The target is a cysteine methyltransferase from unclassified Candidatus Saccharibacteria, possibly a single domain of it.

Target sequence: MPNADFRVRVEKIISQLPADKVTTYGDVAALAGSAYASRVVGGIAHYGNPELPWHRLVNRRGGLAVGFPGGPDVQRQLLLQDGIQCIDNKVVNFEDLRWHPNFL

Starting nanobody, numbered sequentially along the chain: QVQLVESGGGLVQAGGSLRLSCTASGYLKNVLVLAWYRQAPGKERELVAAIVGESRKIYADSVKGRFTISRDNTKNTVSLQMDSLKPEDTAVYYCNAAIGDEETLRVLTFWGQGTQVTVSS

Backbone model:
Amino acid sequence: MPNADFRVRVEKIISQLPADKVTTYGDVAALAGSAYASRVVGGIAHYGNPELPWHRLVNRRGGLAVGFPGGPDVQRQLLLQDGIQCIDNKVVNFEDLRWHPNFL
Amino acid sequence: QVQLVESGGGLVQAGGSLRLSCTASGYLKNVLVLAWYRQAPGKERELVAAIVGESRKIYADSVKGRFTISRDNTKNTVSLQMDSLKPEDTAVYYCNAAIGDEETLRVLTFWGQGTQVTVSS
Repeated sequence: MPNADFRVRVEKIISQLPADKVTTYGDVAALAGSAYASRVVGGIAHYGNPELPWHRLVNRRGGLAVGFPGGPDVQRQLLLQDGIQCIDNKVVNFEDLRWHPNFL
Repeated sequence: QVQLVESGGGLVQAGGSLRLSCTASGYLKNVLVLAWYRQAPGKERELVAAIVGESRKIYADSVKGRFTISRDNTKNTVSLQMDSLKPEDTAVYYCNAAIGDEETLRVLTFWGQGTQVTVSS
């Protein structure tokens, strides 16, 4: 069960996401210490602080969120503003753009 | 309950300007996105501009440099200033709000009824 500390860890991780990279619900859940909590990460993203780069959070195949606040076109335009292209609601070159952080 | 009401549409000649306003009738808290969409006859509804969070603004490529989205929290209003209008901008314009609901931890979406903008050559 995720708690307030988990939400704080998720928000910290997403705040460190580089502007030219994307990440996944599963990757963030694992980095935050609860690898099976990817659905909870999705909830945090949709309800959470809109100043954080939640638009660069995608599913494990690079797909955009149907339920993104304001609609998937908002997510796509935010990604485009960062120089990240999408085709058919999936990030182009997803595996090259996928973030592999080193937290040292 | 939130209701969104658009105003400011009308007929204008190409090169002219219009300012659309959208006023919320209810209390807006935990606002995630405020947006303007438009739909021309026979076309799909498309995003025109949005404010994400407090200040981040995004625009469709077709309107960049001509349209400006703004927000007045004291009047509970989001506006779209439309300059250098083209016949291609002719559409019904819709206000959209996405609001976080603390009780359900979900996004609630509200749409206005739309206001017609017609740009004649």

All structures and outcomes here are computed, and none rests on a binding measurement.

## Round 1

The binder's Leu32 (CDR1) rests against target Pro50 and Pro69, while in CDR3 Leu105 contacts target Tyr47 and Gly100 grazes it. If Leu32Met, Gly100Ala and Leu105Glu are introduced, what happens to binding?

Prediction: Binding increases, and this design becomes the reference. Met32 adds Tyr47 to its contacts, Glu105 hydrogen-bonds to that tyrosine, and Ala100 still only grazes it. Fuller engagement of Tyr47 probably helps, though no single mutation can be credited.

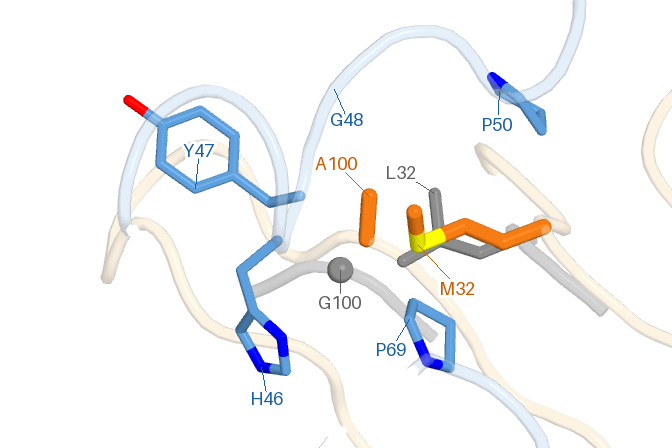
Leu32Met and Gly100Ala near target Tyr47, Pro50 and Pro69, with old side chains gray, new ones orange and target residues blue. Throughout, dashed lines are the polar contacts of just the one model drawn; the text goes by what most predictions agree on, which may be fewer bonds.

## Round 2

In CDR3, Arg106 brushes target Tyr47, and Val107 lies against target His46, Tyr47 and Pro69. How do Arg106Asp and Val107Asn look for binding?

Prediction: Promising. Binding improves, and both mutations join the reference. Asp106 hydrogen-bonds to His46, and Asn107 bonds to its backbone while staying against Pro69. Binder Met32 trades target Pro50 for His46, and binder Glu102 gains a salt bridge to target Arg7. Short polar side chains seem to suit this helical patch.

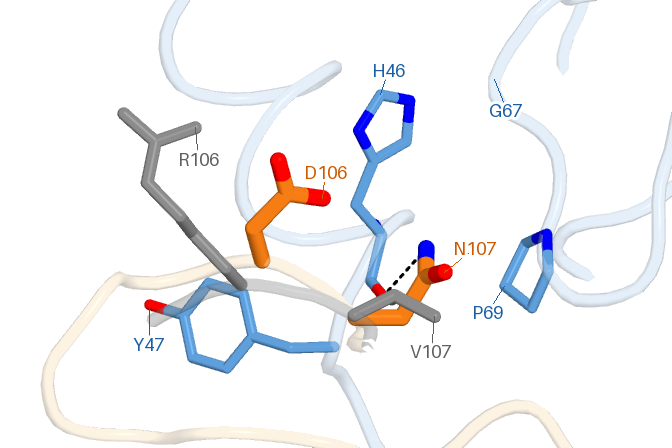
Val107Asn and Arg106Asp beside target His46, Tyr47 and Pro69.

## Round 3

Val33 (CDR1) sits against the target's Pro69–Gly70 loop, and Asn96 (CDR3) just reaches Gly70. How do Val33Ile and Asn96Ser alter the interaction?

Prediction: It is diminished, so the reference stands. Ile33 adds target Val74, but Ser96 makes no lasting contact and binder Ala98 leaves Pro69. The larger isoleucine may disturb the fit around this loop.

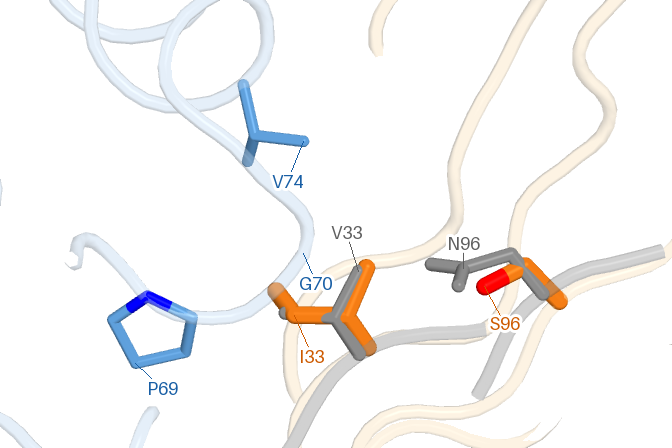
Val33Ile and Asn96Ser with target Pro69, Gly70 and Val74.

## Round 4

Binder Met32 touches target His46, Tyr47 and Pro69, and binder Asn96 skims target Gly70. Do Met32Tyr and Asn96Tyr raise, lower or preserve binding?

Prediction: They lower it sharply and are dropped. Tyr32 hydrogen-bonds to the target backbone at Ala45, Tyr47 and Gly48, and Tyr96 does so at Gly70. However, binder Val33 loses Gly70 and binder Glu102 loses Tyr47. The contacts do not readily explain so large a decline, though the rings may crowd their neighbors.

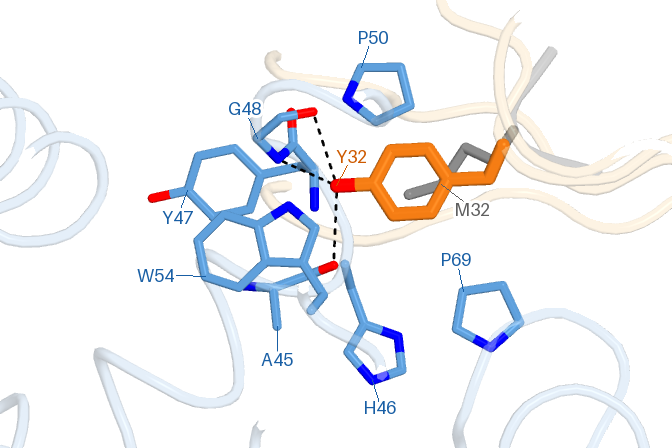
Met32Tyr among target Ala45, His46, Tyr47, Gly48 and Pro69.

## Round 5

Glu54 (CDR2) makes a backbone hydrogen bond to target Glu51, despite their like charges. Binder Asn107 bonds to the target's His46 backbone and touches Pro69. What is the expected effect of Glu54Asp and Asn107Gly?

Prediction: Much weaker binding is expected, and neither is kept. The binder cannot be placed reliably, so its contacts are unknown. Glycine removes the side chain at 107 while aspartate retains the charge at 54, a plausibly costly combination.

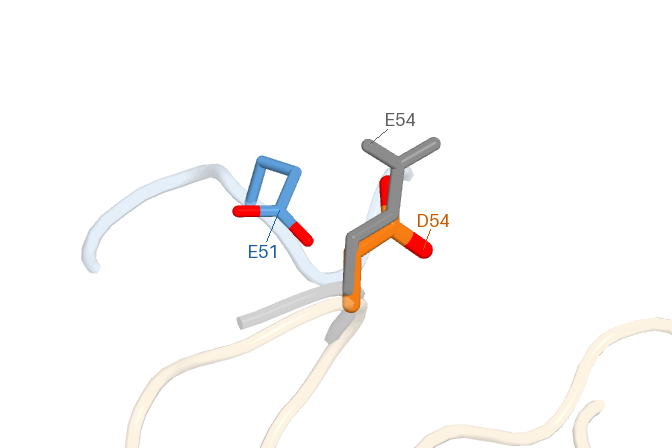
Glu54Asp next to target Glu51.

## Round 6

Binder Glu54 bonds to target Glu51, Ala98 (CDR3) touches target Pro69, and binder Asn107 meets both Pro69 and the His46 backbone. What happens to binding with Glu54Gln, Ala98Lys and Asn107Ser?

Prediction: Binding falls steeply, leaving the reference unchanged. Gln54 keeps its bond without the repulsion and Lys98 still touches Pro69, but Ser107 only grazes His46. Binder Met32, Val33 and Leu47 lose target Tyr47, Gly70 and Asp73, respectively. Serine may be too short, or lysine too large, to preserve the fit.

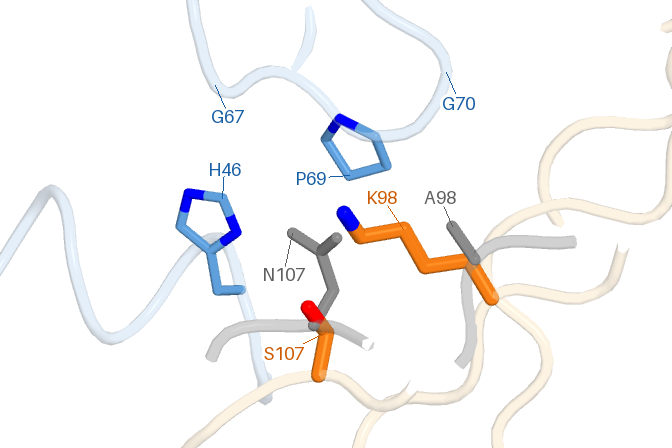
Asn107Ser and Ala98Lys near target His46, Pro69 and Gly70.

## Round 7

Arg56 (CDR2) lies along target Leu78, hydrogen-bonds to Gln81 and forms a salt bridge with Asp82. Binder Asn96 brushes target Gly70. How do Arg56Ser and Asn96Phe look for binding?

Prediction: Very poor. Binding deteriorates greatly, no dependable complex emerges, and the pair is discarded. Serine lacks the reach and charge that arginine offers this target helix, although the bulk of Phe96 could also contribute.

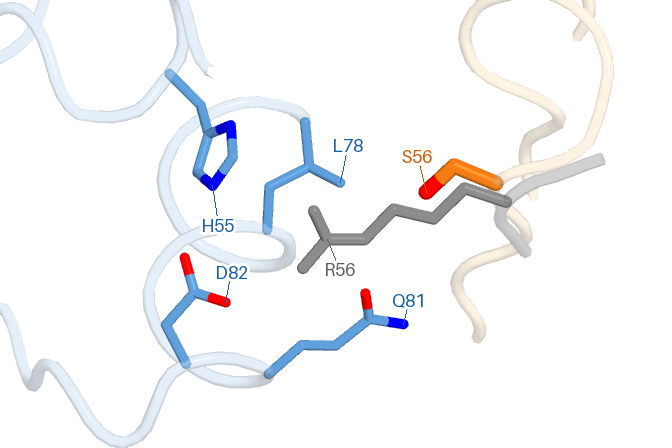
Arg56Ser facing target Leu78, Gln81 and Asp82.

## Round 8

Three binder residues make only glancing contact with the target: Gly53 (CDR2) with Pro50 and Glu51, Asn96 with Gly70, and Asp101 (CDR3) with Tyr47. How do Gly53Thr, Asn96His and Asp101Phe alter the interaction?

Prediction: It is greatly diminished, and the reference stays. The binding geometry becomes uncertain, and the slight original contacts do not explain why. Replacing a glycine with a branched residue might distort CDR2.

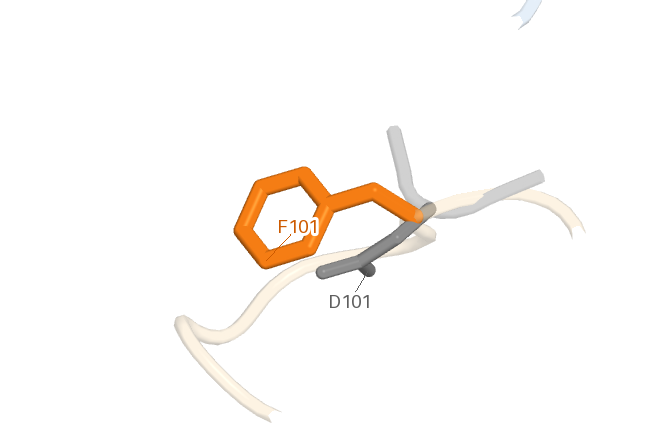
Asp101Phe laid onto the reference pose, with no target residue close enough to draw.

## Round 9

Ile58 (CDR2) nestles against target Val74, Gln77 and Leu78. Binder Glu105 contacts target Tyr47, and binder Asn107 bonds to the target's His46 backbone. Do Ile58Tyr, Glu105Trp and Asn107Val raise, lower or preserve binding?

Prediction: They lower it drastically and are not kept. No credible binding arrangement is found. Tyrosine may fit the helix face poorly, tryptophan adds considerable bulk, and valine has no hydrogen-bonding side chain.

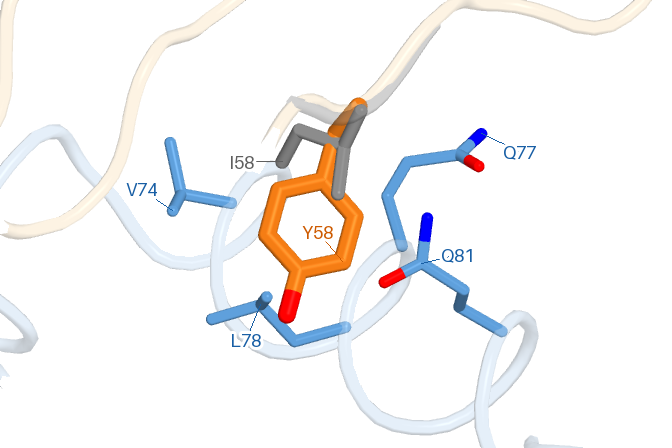
Ile58Tyr laid onto the reference pose beside target Val74, Gln77, Leu78 and Gln81.

## Round 10

Binder Ile58 covers target Val74, Gln77 and Leu78, while binder Asn107 engages target His46 and Pro69. What is the expected effect of Ile58Arg and Asn107Leu?

Prediction: Binding is expected to weaken severely, so the reference holds. The binder's position is again unresolved. The pair puts a charge against a largely nonpolar patch and a hydrocarbon where an amide bonded to the target, and either could be responsible.

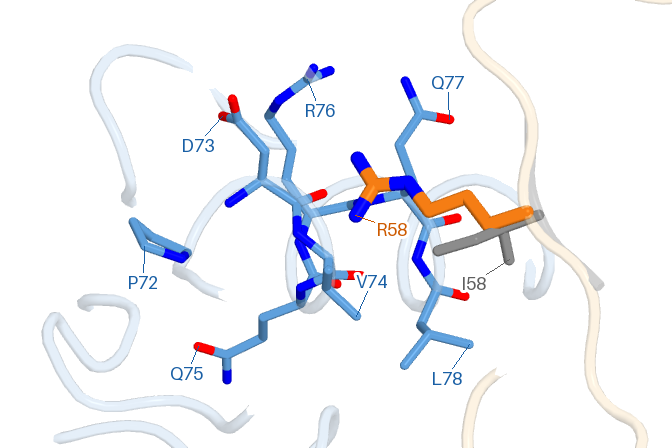
Ile58Arg laid onto the reference pose near target Asp73, Val74, Gln77 and Leu78.

## Round 11

Binder Val33 meets target Pro69 and Gly70, Tyr59 (CDR2) skims target Gln77, and binder Glu105 touches target Tyr47. What happens to binding with Val33Tyr, Tyr59Ser and Glu105Met?

Prediction: Binding drops heavily, and all three are set aside. Each new residue keeps its predecessor's partners, but binder Met32 and Ala98 lose Pro69, and binder Leu47 loses target Asp73. As with isoleucine, a larger residue at 33 may push its neighbors off the loop.

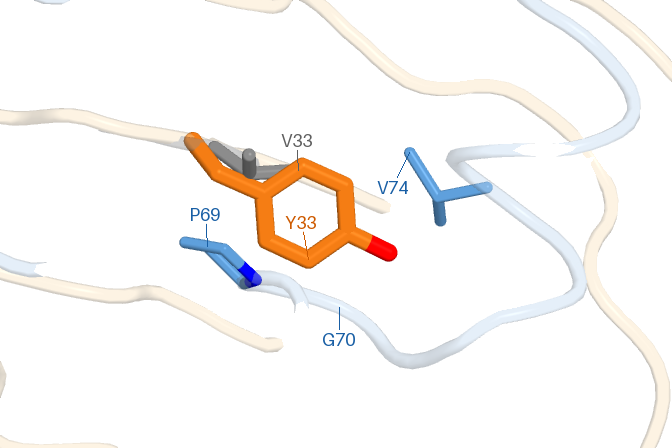
Val33Tyr against target Pro69, Gly70 and Val74.

## Round 12

Binder Tyr59 grazes target Gln77, while binder Ala98 and Glu105 rest on target Pro69 and Tyr47, respectively. How do Tyr59Phe, Ala98Met and Glu105Arg look for binding?

Prediction: Poor. Binding deteriorates, and the reference is retained. All three positions keep their partners, so the contacts explain little. Binder Val33 loses target Gly70, as it did with lysine at 98, hinting that long side chains there shift the fit.

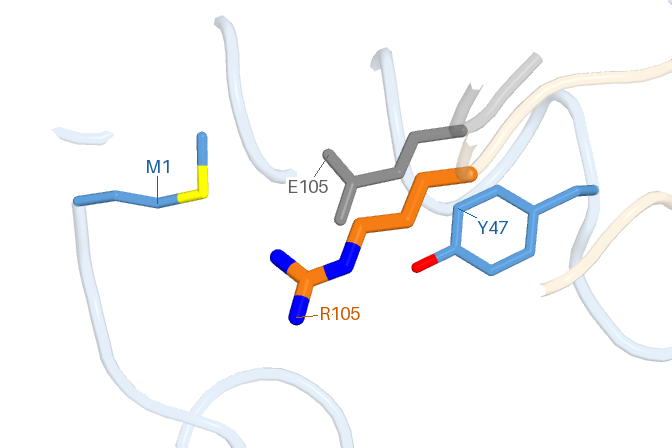
Glu105Arg near target Met1 and Tyr47.

## Round 13

Binder Asn96 lightly touches target Gly70, and binder Asp106 hydrogen-bonds to target His46. How do Asn96Lys and Asp106Tyr alter the interaction?

Prediction: It is diminished, and neither mutation carries forward. Lys96 and binder Asn107 gain backbone bonds to target Gly70 and Gly67, respectively, but Tyr106 gives up His46 and merely brushes Tyr47. Binder Met32 also loses His46, and binder Glu102 loses target Arg7 and Tyr47. These losses probably outweigh the gains.

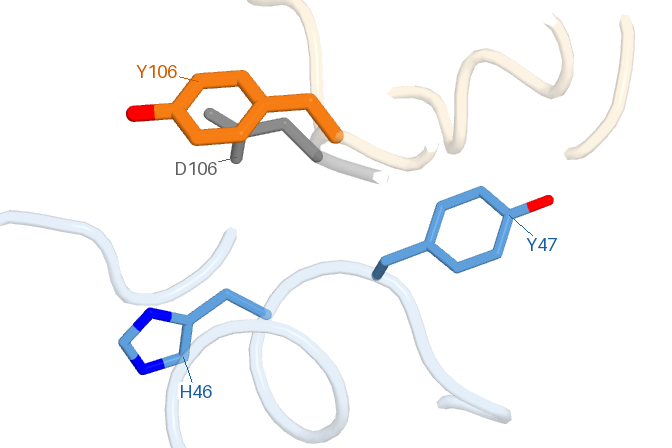
Asp106Tyr beside target His46 and Tyr47.

## Round 14

Binder Met32, Asp106 and Asn107 all engage target His46, the latter two through hydrogen bonds. Do Met32Leu, Asp106Thr and Asn107Val raise, lower or preserve binding?

Prediction: They lower it, so the reference remains. Leu32 touches only target Pro50 and Pro69, Thr106 grazes Tyr47, and Val107 leans on His46 and Tyr47. Both hydrogen bonds vanish, along with binder Glu102's salt bridge to target Arg7, which likely accounts for the decline.

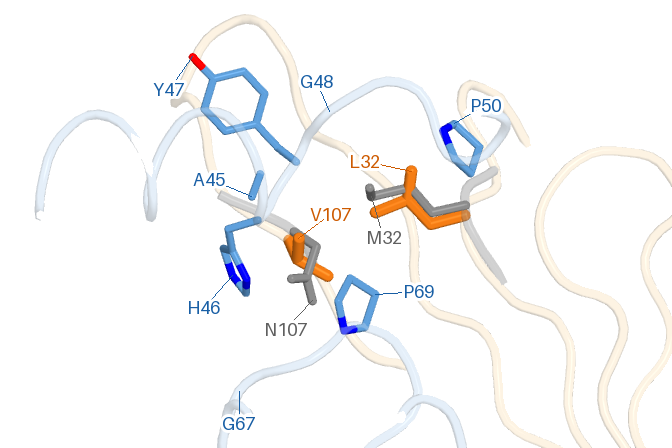
Met32Leu and Asn107Val around target His46, Tyr47, Pro50 and Pro69.

## Round 15

Binder Met32 contacts target His46, Tyr47 and Pro69, and binder Asn107 bonds to the His46 backbone. What is the expected effect of Met32Leu and Asn107Val, with binder Asp106 left in place?

Prediction: Weaker binding is expected, and the pair is dropped. Leu32 trades His46 for target Pro50, Val107 touches His46 without bonding, and binder Glu102 again loses target Arg7 and Tyr47. Asp106 alone seems insufficient, so Met32, Asn107 or both probably matter.

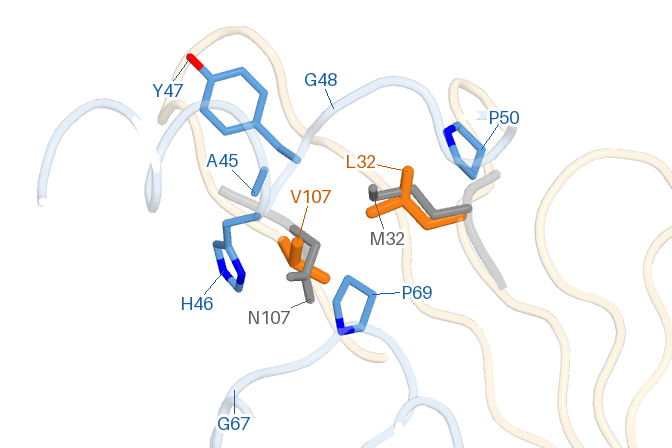
Met32Leu and Asn107Val with target His46, Tyr47, Pro50 and Pro69.

## Round 16

Binder Ile58 lies against target Val74, Gln77 and Leu78. In CDR3, Ala100 and Glu102 touch target Tyr47, and Glu102 pairs with target Arg7. What happens to binding with Ile58Thr, Ala100Gln and Glu102Asp?

Prediction: Binding decreases greatly, no trustworthy complex forms, and the reference stands. Threonine offers the helix less nonpolar surface, aspartate may fall short of Arg7, and glutamine may crowd Tyr47, but their effects cannot be separated.

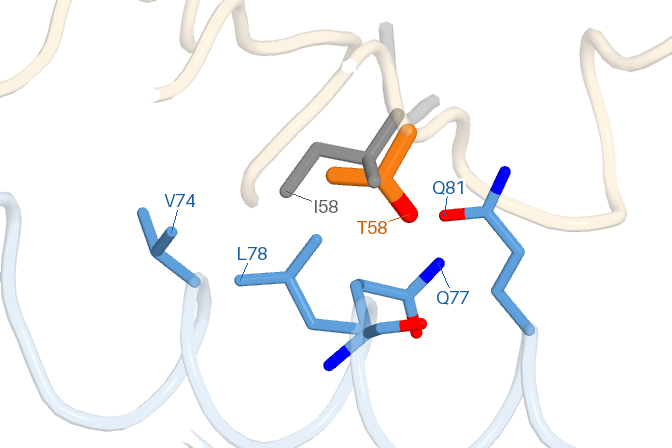
Ile58Thr facing target Val74, Gln77, Leu78 and Gln81.

## Round 17

Binder Met32 and Ala98 share target Pro69, with Met32 also touching His46 and Tyr47. Binder Tyr59 brushes target Gln77. How do Met32Tyr, Tyr59Thr and Ala98Leu look for binding?

Prediction: Very poor. Binding deteriorates sharply, the binder's placement is unreliable, and the mutations are discarded. Enlarging two residues beside Pro69 may overfill the space, consistent with earlier rounds at both positions.

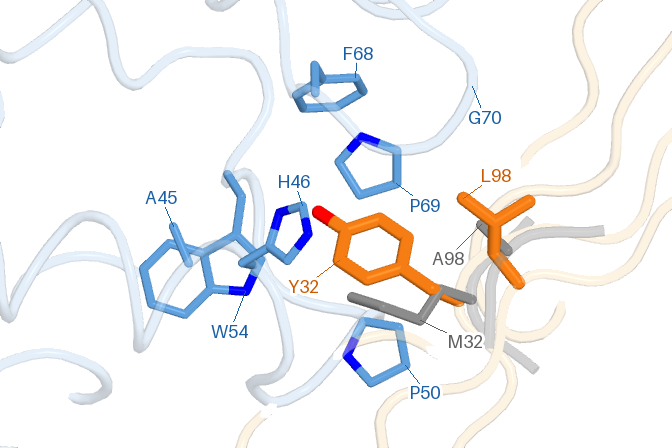
Met32Tyr and Ala98Leu near target His46, Pro50, Pro69 and Gly70.

## The best design

The round 2 design is the best overall, carrying Leu32Met, Gly100Ala, Leu105Glu, Arg106Asp and Val107Asn. It is predicted to bind far better than the starting nanobody, with a confidently modelled interface.

Final sequence: QVQLVESGGGLVQAGGSLRLSCTASGYLKNVMVLAWYRQAPGKERELVAAIVGESRKIYADSVKGRFTISRDNTKNTVSLQMDSLKPEDTAVYYCNAAIADEETEDNLTFWGQGTQVTVSS

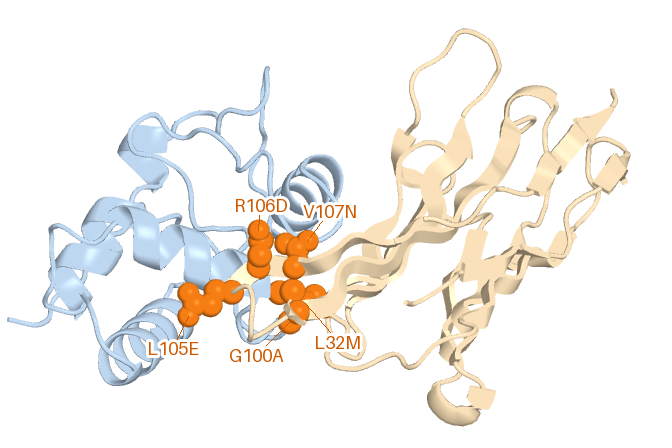
The final complex, with the target pale blue, the binder pale orange and the mutated side chains as orange spheres.

## What the target wants

Around target His46 and Tyr47, the predictions favor a flexible methionine at binder position 32 and short hydrogen-bonding residues, Asp106 and Asn107. Binder Ala100, Glu102 and Glu105 flank Tyr47, with Glu102 also reaching target Arg7.

At the target's Pro69–Gly70 loop, they favor the compact binder residues Val33 and Ala98, alongside framework Tyr37, which bonds to the Gly70 backbone. Along the target helix from Asp73 to Asp82, the favored design uses nonpolar binder Leu47, Val52 and Ile58, a backbone bond from Lys57 to Gln81, and the long, positive Arg56 opposite Asp82.

The predictions argue against tyrosine at binder position 32, larger residues at 33 or 98, and replacing Arg56, Ile58, Asn96, Asp106 or Asn107. Because every round combines mutations, these preferences are inferences. Extra contacts alone do not improve predicted binding, and the better designs add polar bonds while preserving the surrounding fit.